The target was the SRPBCC family protein from Galactobacter valiniphilus.

Target sequence: MRYERVLAFPAERVWAACSTDAGLNPWIGALRGSASAGDLAFAMTAEGAEAPWVPVEVEACAEASGWDVRLDAGMGAWRFVLSLAAHPDGTLLRFEHRMDSLDELRPYGTGWDYYLDRLELALSGGEIASVDFVAVNDALAPVFEELFAEAEGRG

Starting minibinder sequence: MEDDKVNLEEIKEFVDEDDIEEIRMKEIGGKRFIVAYVREDDRPYLLAFFKKNGKLRVVQIEI

The predicted pose of the binder on its target:
Amino acid sequence: MRYERVLAFPAERVWAACSTDAGLNPWIGALRGSASAGDLAFAMTAEGAEAPWVPVEVEACAEASGWDVRLDAGMGAWRFVLSLAAHPDGTLLRFEHRMDSLDELRPYGTGWDYYLDRLELALSGGEIASVDFVAVNDALAPVFEELFAEAEGRG
Amino acid sequence: MEDDKVNLEEIKEFVDEDDIEEIRMKEIGGKRFIVAYVREDDRPYLLAFFKKNGKLRVVQIEI
Repeated sequence: MRYERVLAFPAERVWAACSTDAGLNPWIGALRGSASAGDLAFAMTAEGAEAPWVPVEVEACAEASGWDVRLDAGMGAWRFVLSLAAHPDGTLLRFEHRMDSLDELRPYGTGWDYYLDRLELALSGGEIASVDFVAVNDALAPVFEELFAEAEGRG
Repeated sequence: MEDDKVNLEEIKEFVDEDDIEEIRMKEIGGKRFIVAYVREDDRPYLLAFFKKNGKLRVVQIEI
């Protein structure tokens, strides 16, 4: 499942917001260690201060262009792909969450829309607390349920 | 929510018209959105287009 957004910011700013501890902290979580030392880990601290540190394996990384990572959350491997491309109005962000089936993706549809709203506010210096997860989920859950039903019906 | 309508010009920015097999207009829970059924190089996928607070959202699901 892939999300696409045009962000009114240079690619280097979007990249820093998605690839550094300082950039991730305002909107999603914390990053520690490094890929070269073999101890890179991410904690989704936006969901709570007790968020577990999850090992991160970097499959590919190109500065200001994208990354491809795997997270070992103990309940399965999650794969995330980010790409950034030039756009006349700023940067085109593509964010993909890959799972083995549509049923595994189904719980995450509205959640990533919510976090991408938080990313945009972090970039603009807006009030990130103004994004209400329950409001986002209530508004969009029926849309994503229909999307997954359409995808299963065609598959 | 007539102000949250997606127009067809906005879709062309994200997909080649020649790759679109079908477009459906959907309304669920008072939300209006577009589903485009796309085949690009024999790879089928869905593109969904909806607006949230006047801003376009685009989601792709492989099928």

All structures and binding effects here were predicted by models, and experiments might show otherwise.

## Mutant 1: I28V, Y37F, D41N

Together, the binder substitutions I28V, Y37F and D41N were expected to leave affinity about unchanged. In strand 1, V28 reached target P142 and E146 as isoleucine had. In strand 2, F37 gave up the tyrosine's hydrogen bond to target E150 but lay against E150 and R154. Loop position 41 had no lasting contact in either form. The starting design remained the reference.

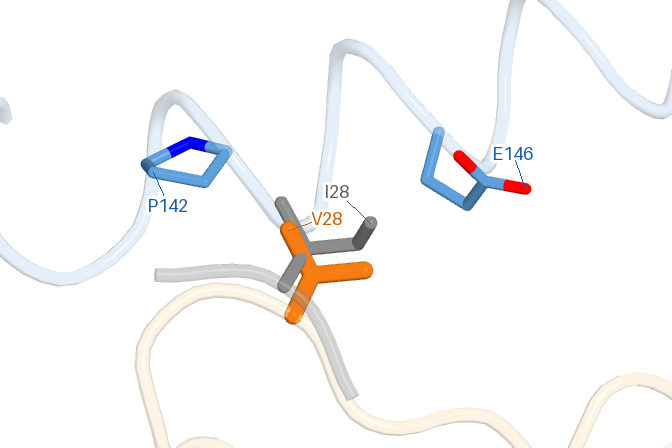
Binder I28V is shown with the old side chain in gray, the new one in orange, and target P142 and E146 in blue. The close-ups each come from a single predicted structure, whose polar contacts are dashed; the text goes by what most predictions agree on, which may be fewer bonds.

## Mutant 2: K31I, Y37F

K31I with Y37F was expected to enhance affinity. Position 31, in strand 2, faced target A139 and V143 before and after, and this nonpolar patch plausibly suited isoleucine better than charged lysine. F37 again traded its hydrogen bond for packing against target E150, while binder K52 lost a salt bridge to target D113. Neither substitution was tested alone, so the credit could not be assigned. This mutant became the reference.

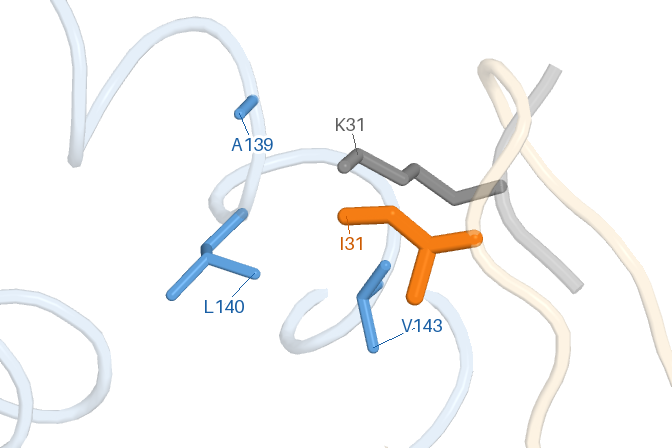
K31I is shown with target A139, L140 and V143.

## Mutant 3: A48G

An enhancement of affinity was expected from A48G. Removing this strand 3 methyl group left only a marginal contact with target L147, but binder F50 gained contact with target F144, and binder I61 with target L102. The smaller residue may have let neighboring side chains settle closer to the target. G48 was carried into the new reference.

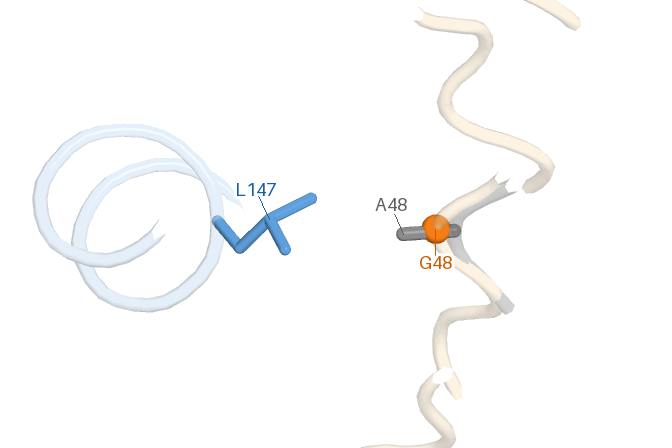
A48G is shown with target L147.

## Mutant 4: E9A

E9A was expected to make little difference to affinity. Neither glutamate nor alanine at this helix 1 position engaged the target consistently, and the reference was kept.

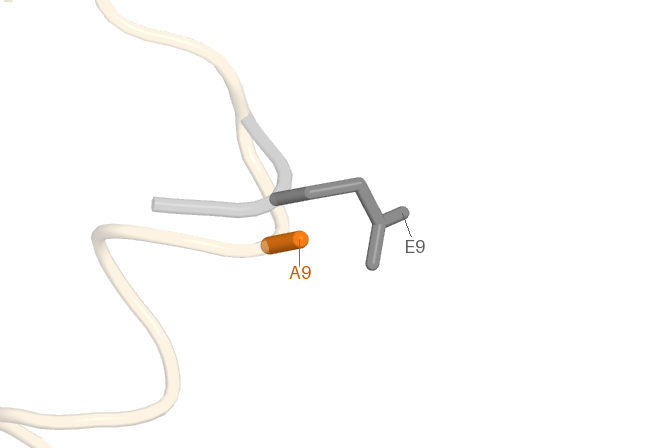
E9A is shown, with no target residue near enough to draw.

## Mutant 5: K52Y

For K52Y, affinity was expected to stay near that of the reference. The strand 3 lysine had formed a salt bridge with target D117 and touched L140, whereas tyrosine covered target V136, A139 and L140. The wider nonpolar contact may have offset the lost charge pair. The substitution was not adopted.

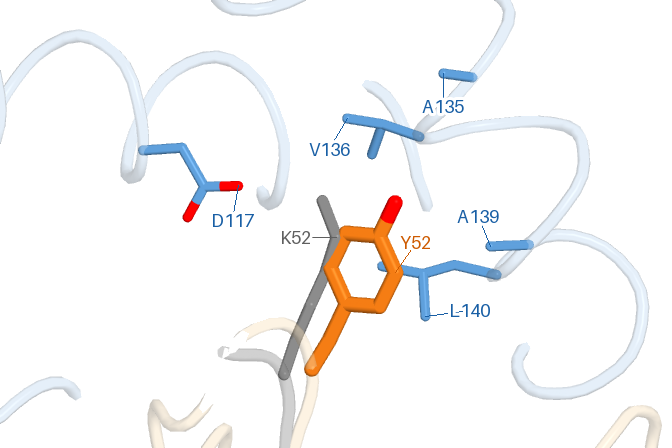
K52Y is shown with target D117, V136, A139 and L140.

## Mutant 6: I28V, Q60R

No appreciable change in affinity was expected from I28V with Q60R. V28 kept target P142 but lost E146. In strand 4, R60 preserved the backbone hydrogen bond to target R2, while giving up glutamine's additional hydrogen bond and bringing a positive charge near that arginine. The reference stood.

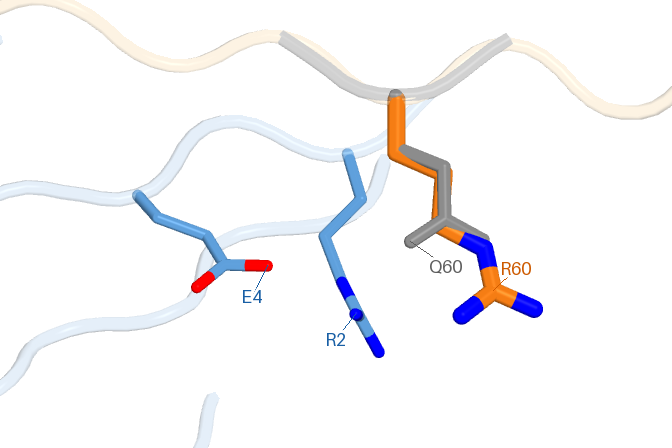
Q60R is shown with target R2 and E4.

## Mutant 7: L46M, K52Y

Combining L46M and K52Y was expected to give similar affinity. Methionine in strand 3 retained the leucine's contacts with target E150 and A151 and extended to L147. Y52 again exchanged the salt bridge to target D117 for nonpolar contacts. The added coverage brought no evident benefit, and the reference was unchanged.

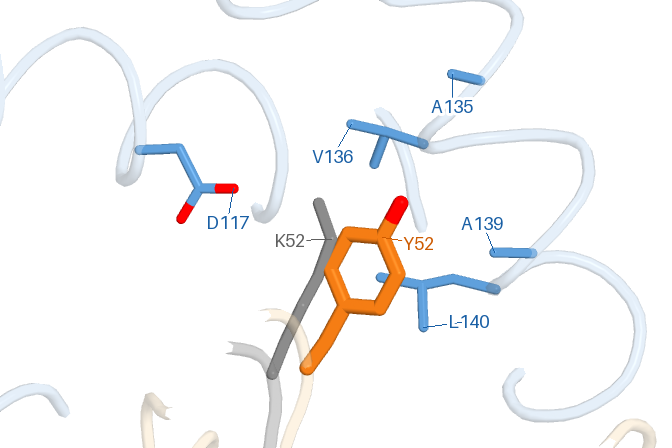
K52Y is shown with target D117, V136, A139 and L140.

## Mutant 8: F33L, Q60R, E62D

The combination of F33L, Q60R and E62D was expected to enhance affinity. In strand 2, L33 met the same target residues as phenylalanine: V143, E146 and L147. Binder I28 and F50 both gained contact with target V143, perhaps because leucine left more room, although binder I31 lost target A139.

In strand 4, R60 kept its backbone bond to target R2, and position 62 went from grazing target L102 to sitting near the similarly charged E96. Neither change offered an obvious advantage, and the individual effects were unresolved. All three entered the reference.

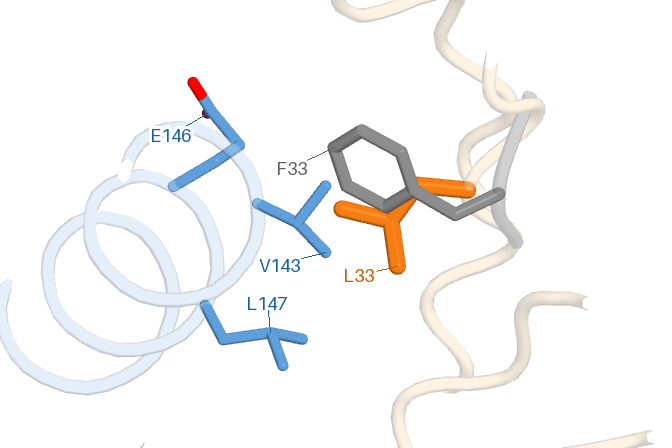
F33L is shown with target V143, E146 and L147.

## Mutant 9: M1S, K52Y

Pairing M1S with K52Y was also expected to enhance affinity. The binder's first residue stayed clear of the target in both forms. In this reference, K52 touched target L140 but no longer paired with D117, so tyrosine added V136 and A139 without sacrificing a salt bridge. That could explain the difference from the earlier K52Y mutants, though a contribution from M1S was not excluded. Both were carried forward.

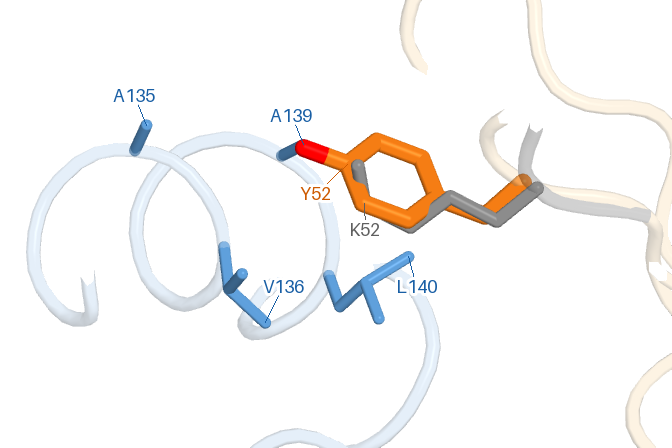
K52Y is shown with target A135, V136, A139 and L140.

## Mutant 10: R24L, K55G, R60K

R24L, K55G and R60K together were expected to have little effect on affinity. L24, in strand 1, lost the salt bridge to target E150 but also removed a positive charge from beside target R154. G55, in strand 4, gave up the salt bridge to target E120, and K60 reproduced the arginine's contacts with target R2. Neither salt bridge appeared essential, but the reference was retained.

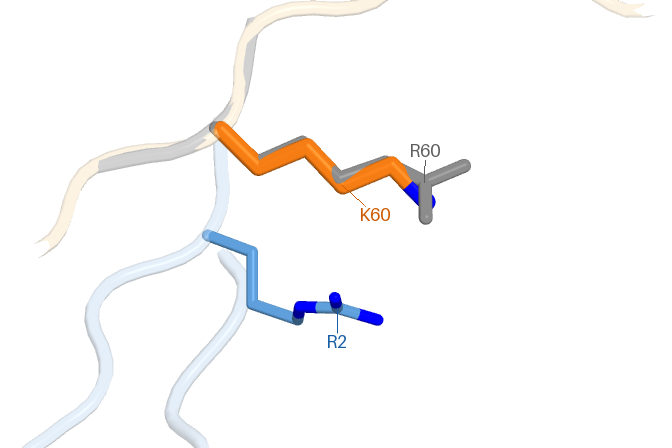
R60K is shown with target R2.

## Mutant 11: E13P, L33F, R57Y

A large reduction in affinity was expected from E13P, L33F and R57Y. Proline removed the hydrogen bond and packing with target H87 and may have disturbed binder helix 1. F33 kept the leucine's partners, although binder I28 lost target V143. In strand 4, Y57 replaced salt bridges to target D113 and D117 with packing and a hydrogen bond to D117, a plausibly poorer match for this acidic patch. The loss could not be traced to one substitution, and none was kept.

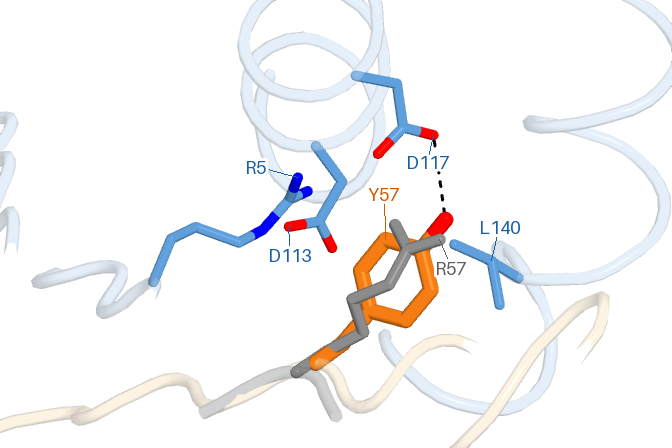
R57Y is shown with target R5, D113, D117 and L140.

## Mutant 12: F37Y, K55H

With F37Y and K55H, affinity was expected to hold roughly level. The restored hydroxyl of Y37 allowed hydrogen bonding to target E150, including its backbone. H55 lost the salt bridge to target E120 and only brushed that residue. The effects may have cancelled, or both may have been small. The reference stayed in place.

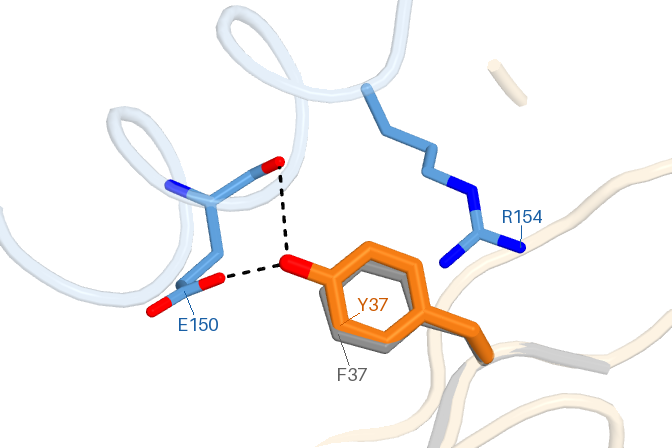
F37Y is shown with target E150 and R154.

## Mutant 13: L56Y

L56Y was expected to reduce affinity. Both side chains at this strand 4 position made only glancing contact with target R5, so the contacts did not explain the result. The larger ring may have fitted poorly within the binder itself. L56 was retained.

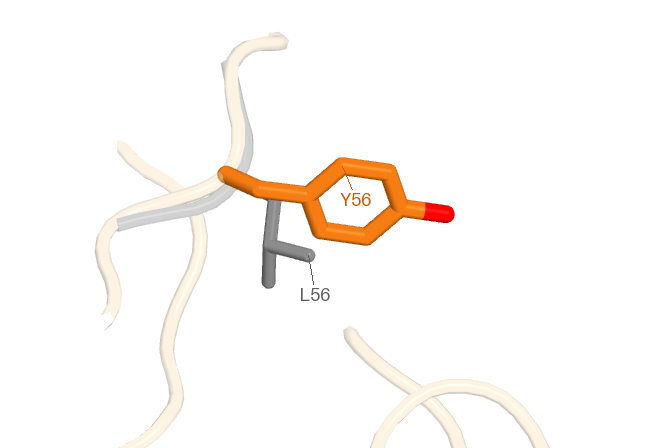
L56Y is shown, with no target residue close enough to include.

## Mutant 14: R60P, I63N

R60P with I63N was expected to reduce affinity sharply. P60 still made a backbone hydrogen bond with target R2 and also touched E4, but proline lacks an amide hydrogen and could strain the pairing of strands. At the binder's C-terminus, asparagine replaced isoleucine's packing against target R154 with faint contacts, and binder E22 lost its salt bridge to R154. Either substitution could have been responsible, and both were discarded.

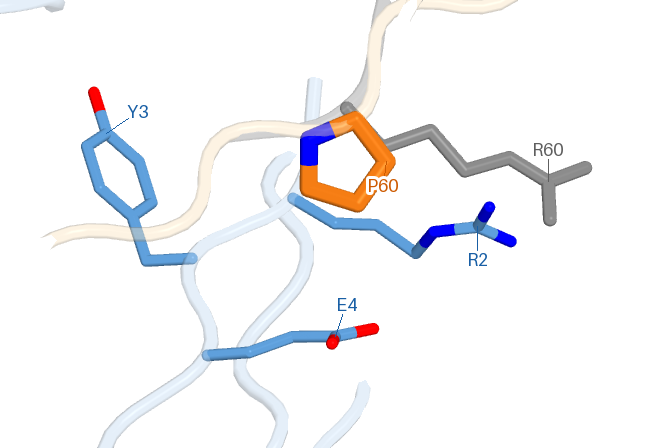
R60P is shown with target R2, Y3 and E4.

## Mutant 15: I28V

On its own, I28V was expected to leave affinity essentially unaltered. Valine preserved the contacts with target P142, V143 and E146, suggesting that isoleucine's extra carbon added little. The reference kept I28.

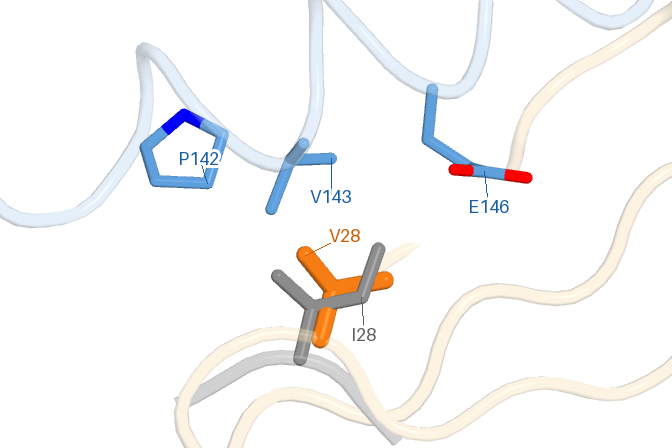
I28V is shown with target P142, V143 and E146.

## Mutant 16: Y52V, R60K, I63Y

Affinity comparable to the reference was expected for Y52V, R60K and I63Y. V52 retained target L140 but lost V136 and A139, whereas Y63 added target A151 to the contact with R154. K60 engaged target R2 as arginine had. Tyrosine at position 52 thus appeared replaceable, at least in this combination. None of the three was adopted.

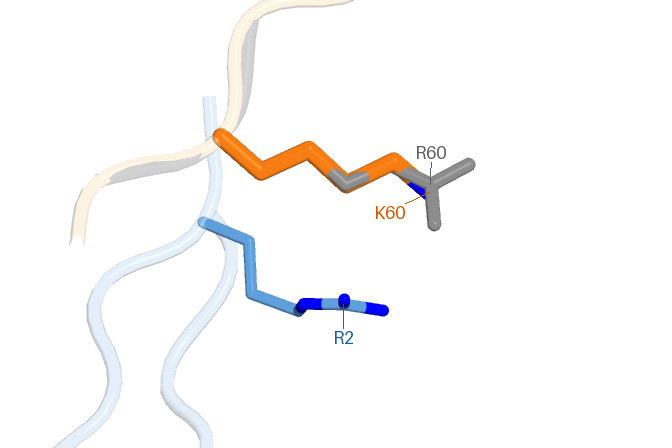
R60K is shown with target R2.

## Mutant 17: V58R

Reduced affinity was expected for V58R. Arginine kept this strand 4 position's backbone hydrogen bond and packing with target E4 and added a salt bridge to it, but binder E13 lost its hydrogen bond to target H87. The new charge pair may not have compensated for that loss or for replacing a β-branched residue well suited to a strand. V58 remained in the reference.

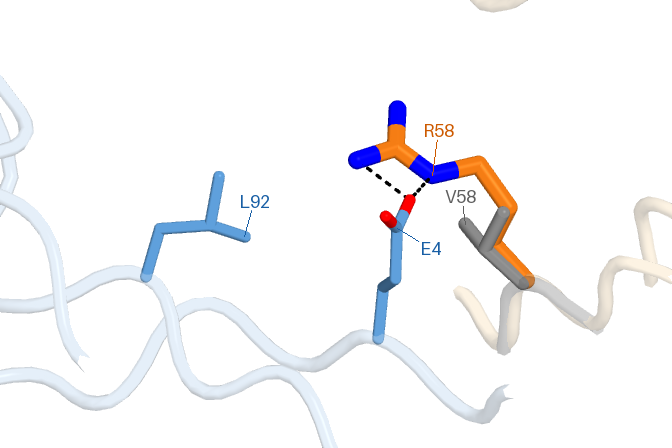
V58R is shown with target E4 and L92.

## Mutant 18: R39K, V59I

R39K and V59I were jointly expected to be neutral for affinity. Position 39, in strand 2, made no persistent target contact with either residue. In strand 4, I59 kept the valine's contacts with target M1, Y3 and F144 and also reached L147, so this hydrophobic site seemed to accept either size. The reference was unchanged.

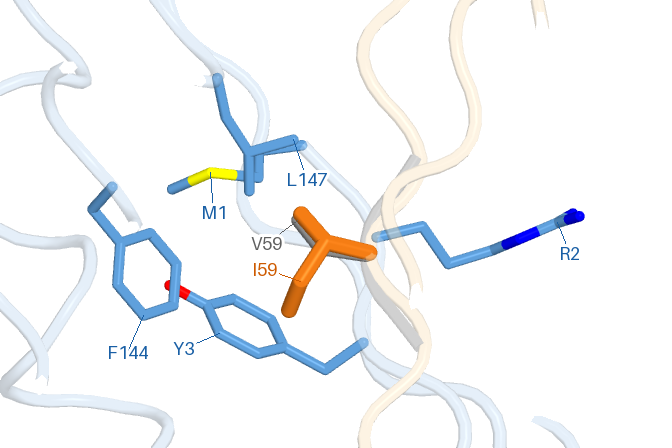
V59I is shown with target M1, Y3, F144 and L147.

## Mutant 19: E22T, K26E

Little change in affinity was expected from E22T and K26E, both in strand 1. T22 replaced a salt bridge to target R154 with a hydrogen bond. E26 lost the salt bridges to target E146 and E150 and placed a negative charge near E146. Binder R24 formed a new salt bridge to E146, which may have compensated. The reference was retained.

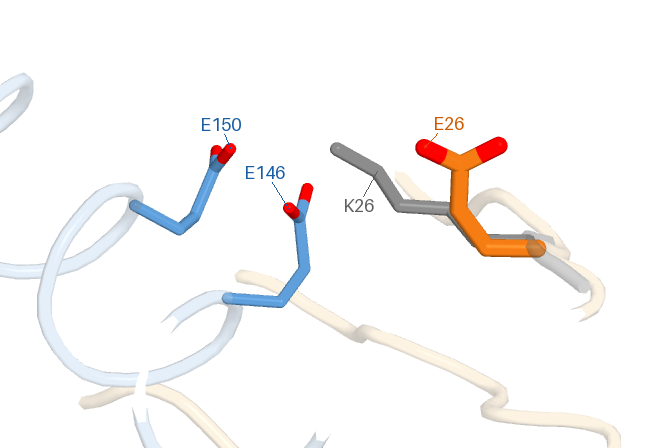
K26E is shown with target E146 and E150.

## Final design and target preferences

The best design was mutant 9, which carried M1S, K31I, F33L, Y37F, A48G, K52Y, Q60R and E62D. Its interface was predicted with confidence, and its expected affinity was far higher than that of the starting design.

Final sequence: SEDDKVNLEEIKEFVDEDDIEEIRMKEIGGIRLIVAFVREDDRPYLLGFFKYNGKLRVVRIDI

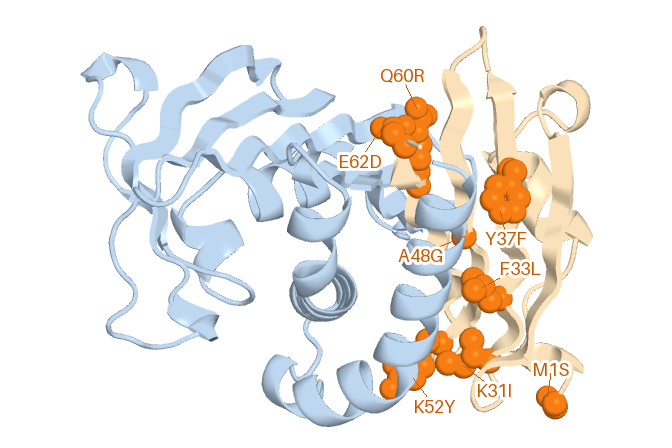
The final complex is shown with the target in pale blue, the binder in pale orange, and side chains that differ from the start as orange spheres.

The predictions favored a binder sheet that paired with the target's first strand and covered the helical surface from target V136 to R154. Binder positions 58 and 60 supplied backbone hydrogen bonds to target E4 and R2. Valine was preferred to arginine at 58, while 60 tolerated glutamine, arginine or lysine.

Nonpolar side chains carried the helical contact: binder I28, I31 and L33 around target V143, F50 and Y52 around L140, and V59 and I61 against target M1 and neighboring hydrophobic residues. Binder L46, F37 and I63 covered target E150, A151 and R154. Glycine was favored over alanine at 48, whereas extra bulk at 28 or 59 brought no predicted gain.

Among polar contacts, the predictions supported keeping binder R57 against target D113 and D117, and binder E13 against target H87, although neither was tested alone. Salt bridges from binder positions 22, 24, 26 and 55 appeared more negotiable. The predictions argued against Y56 and R58, and most strongly against the combinations that put proline into helix 1 or the pairing strand.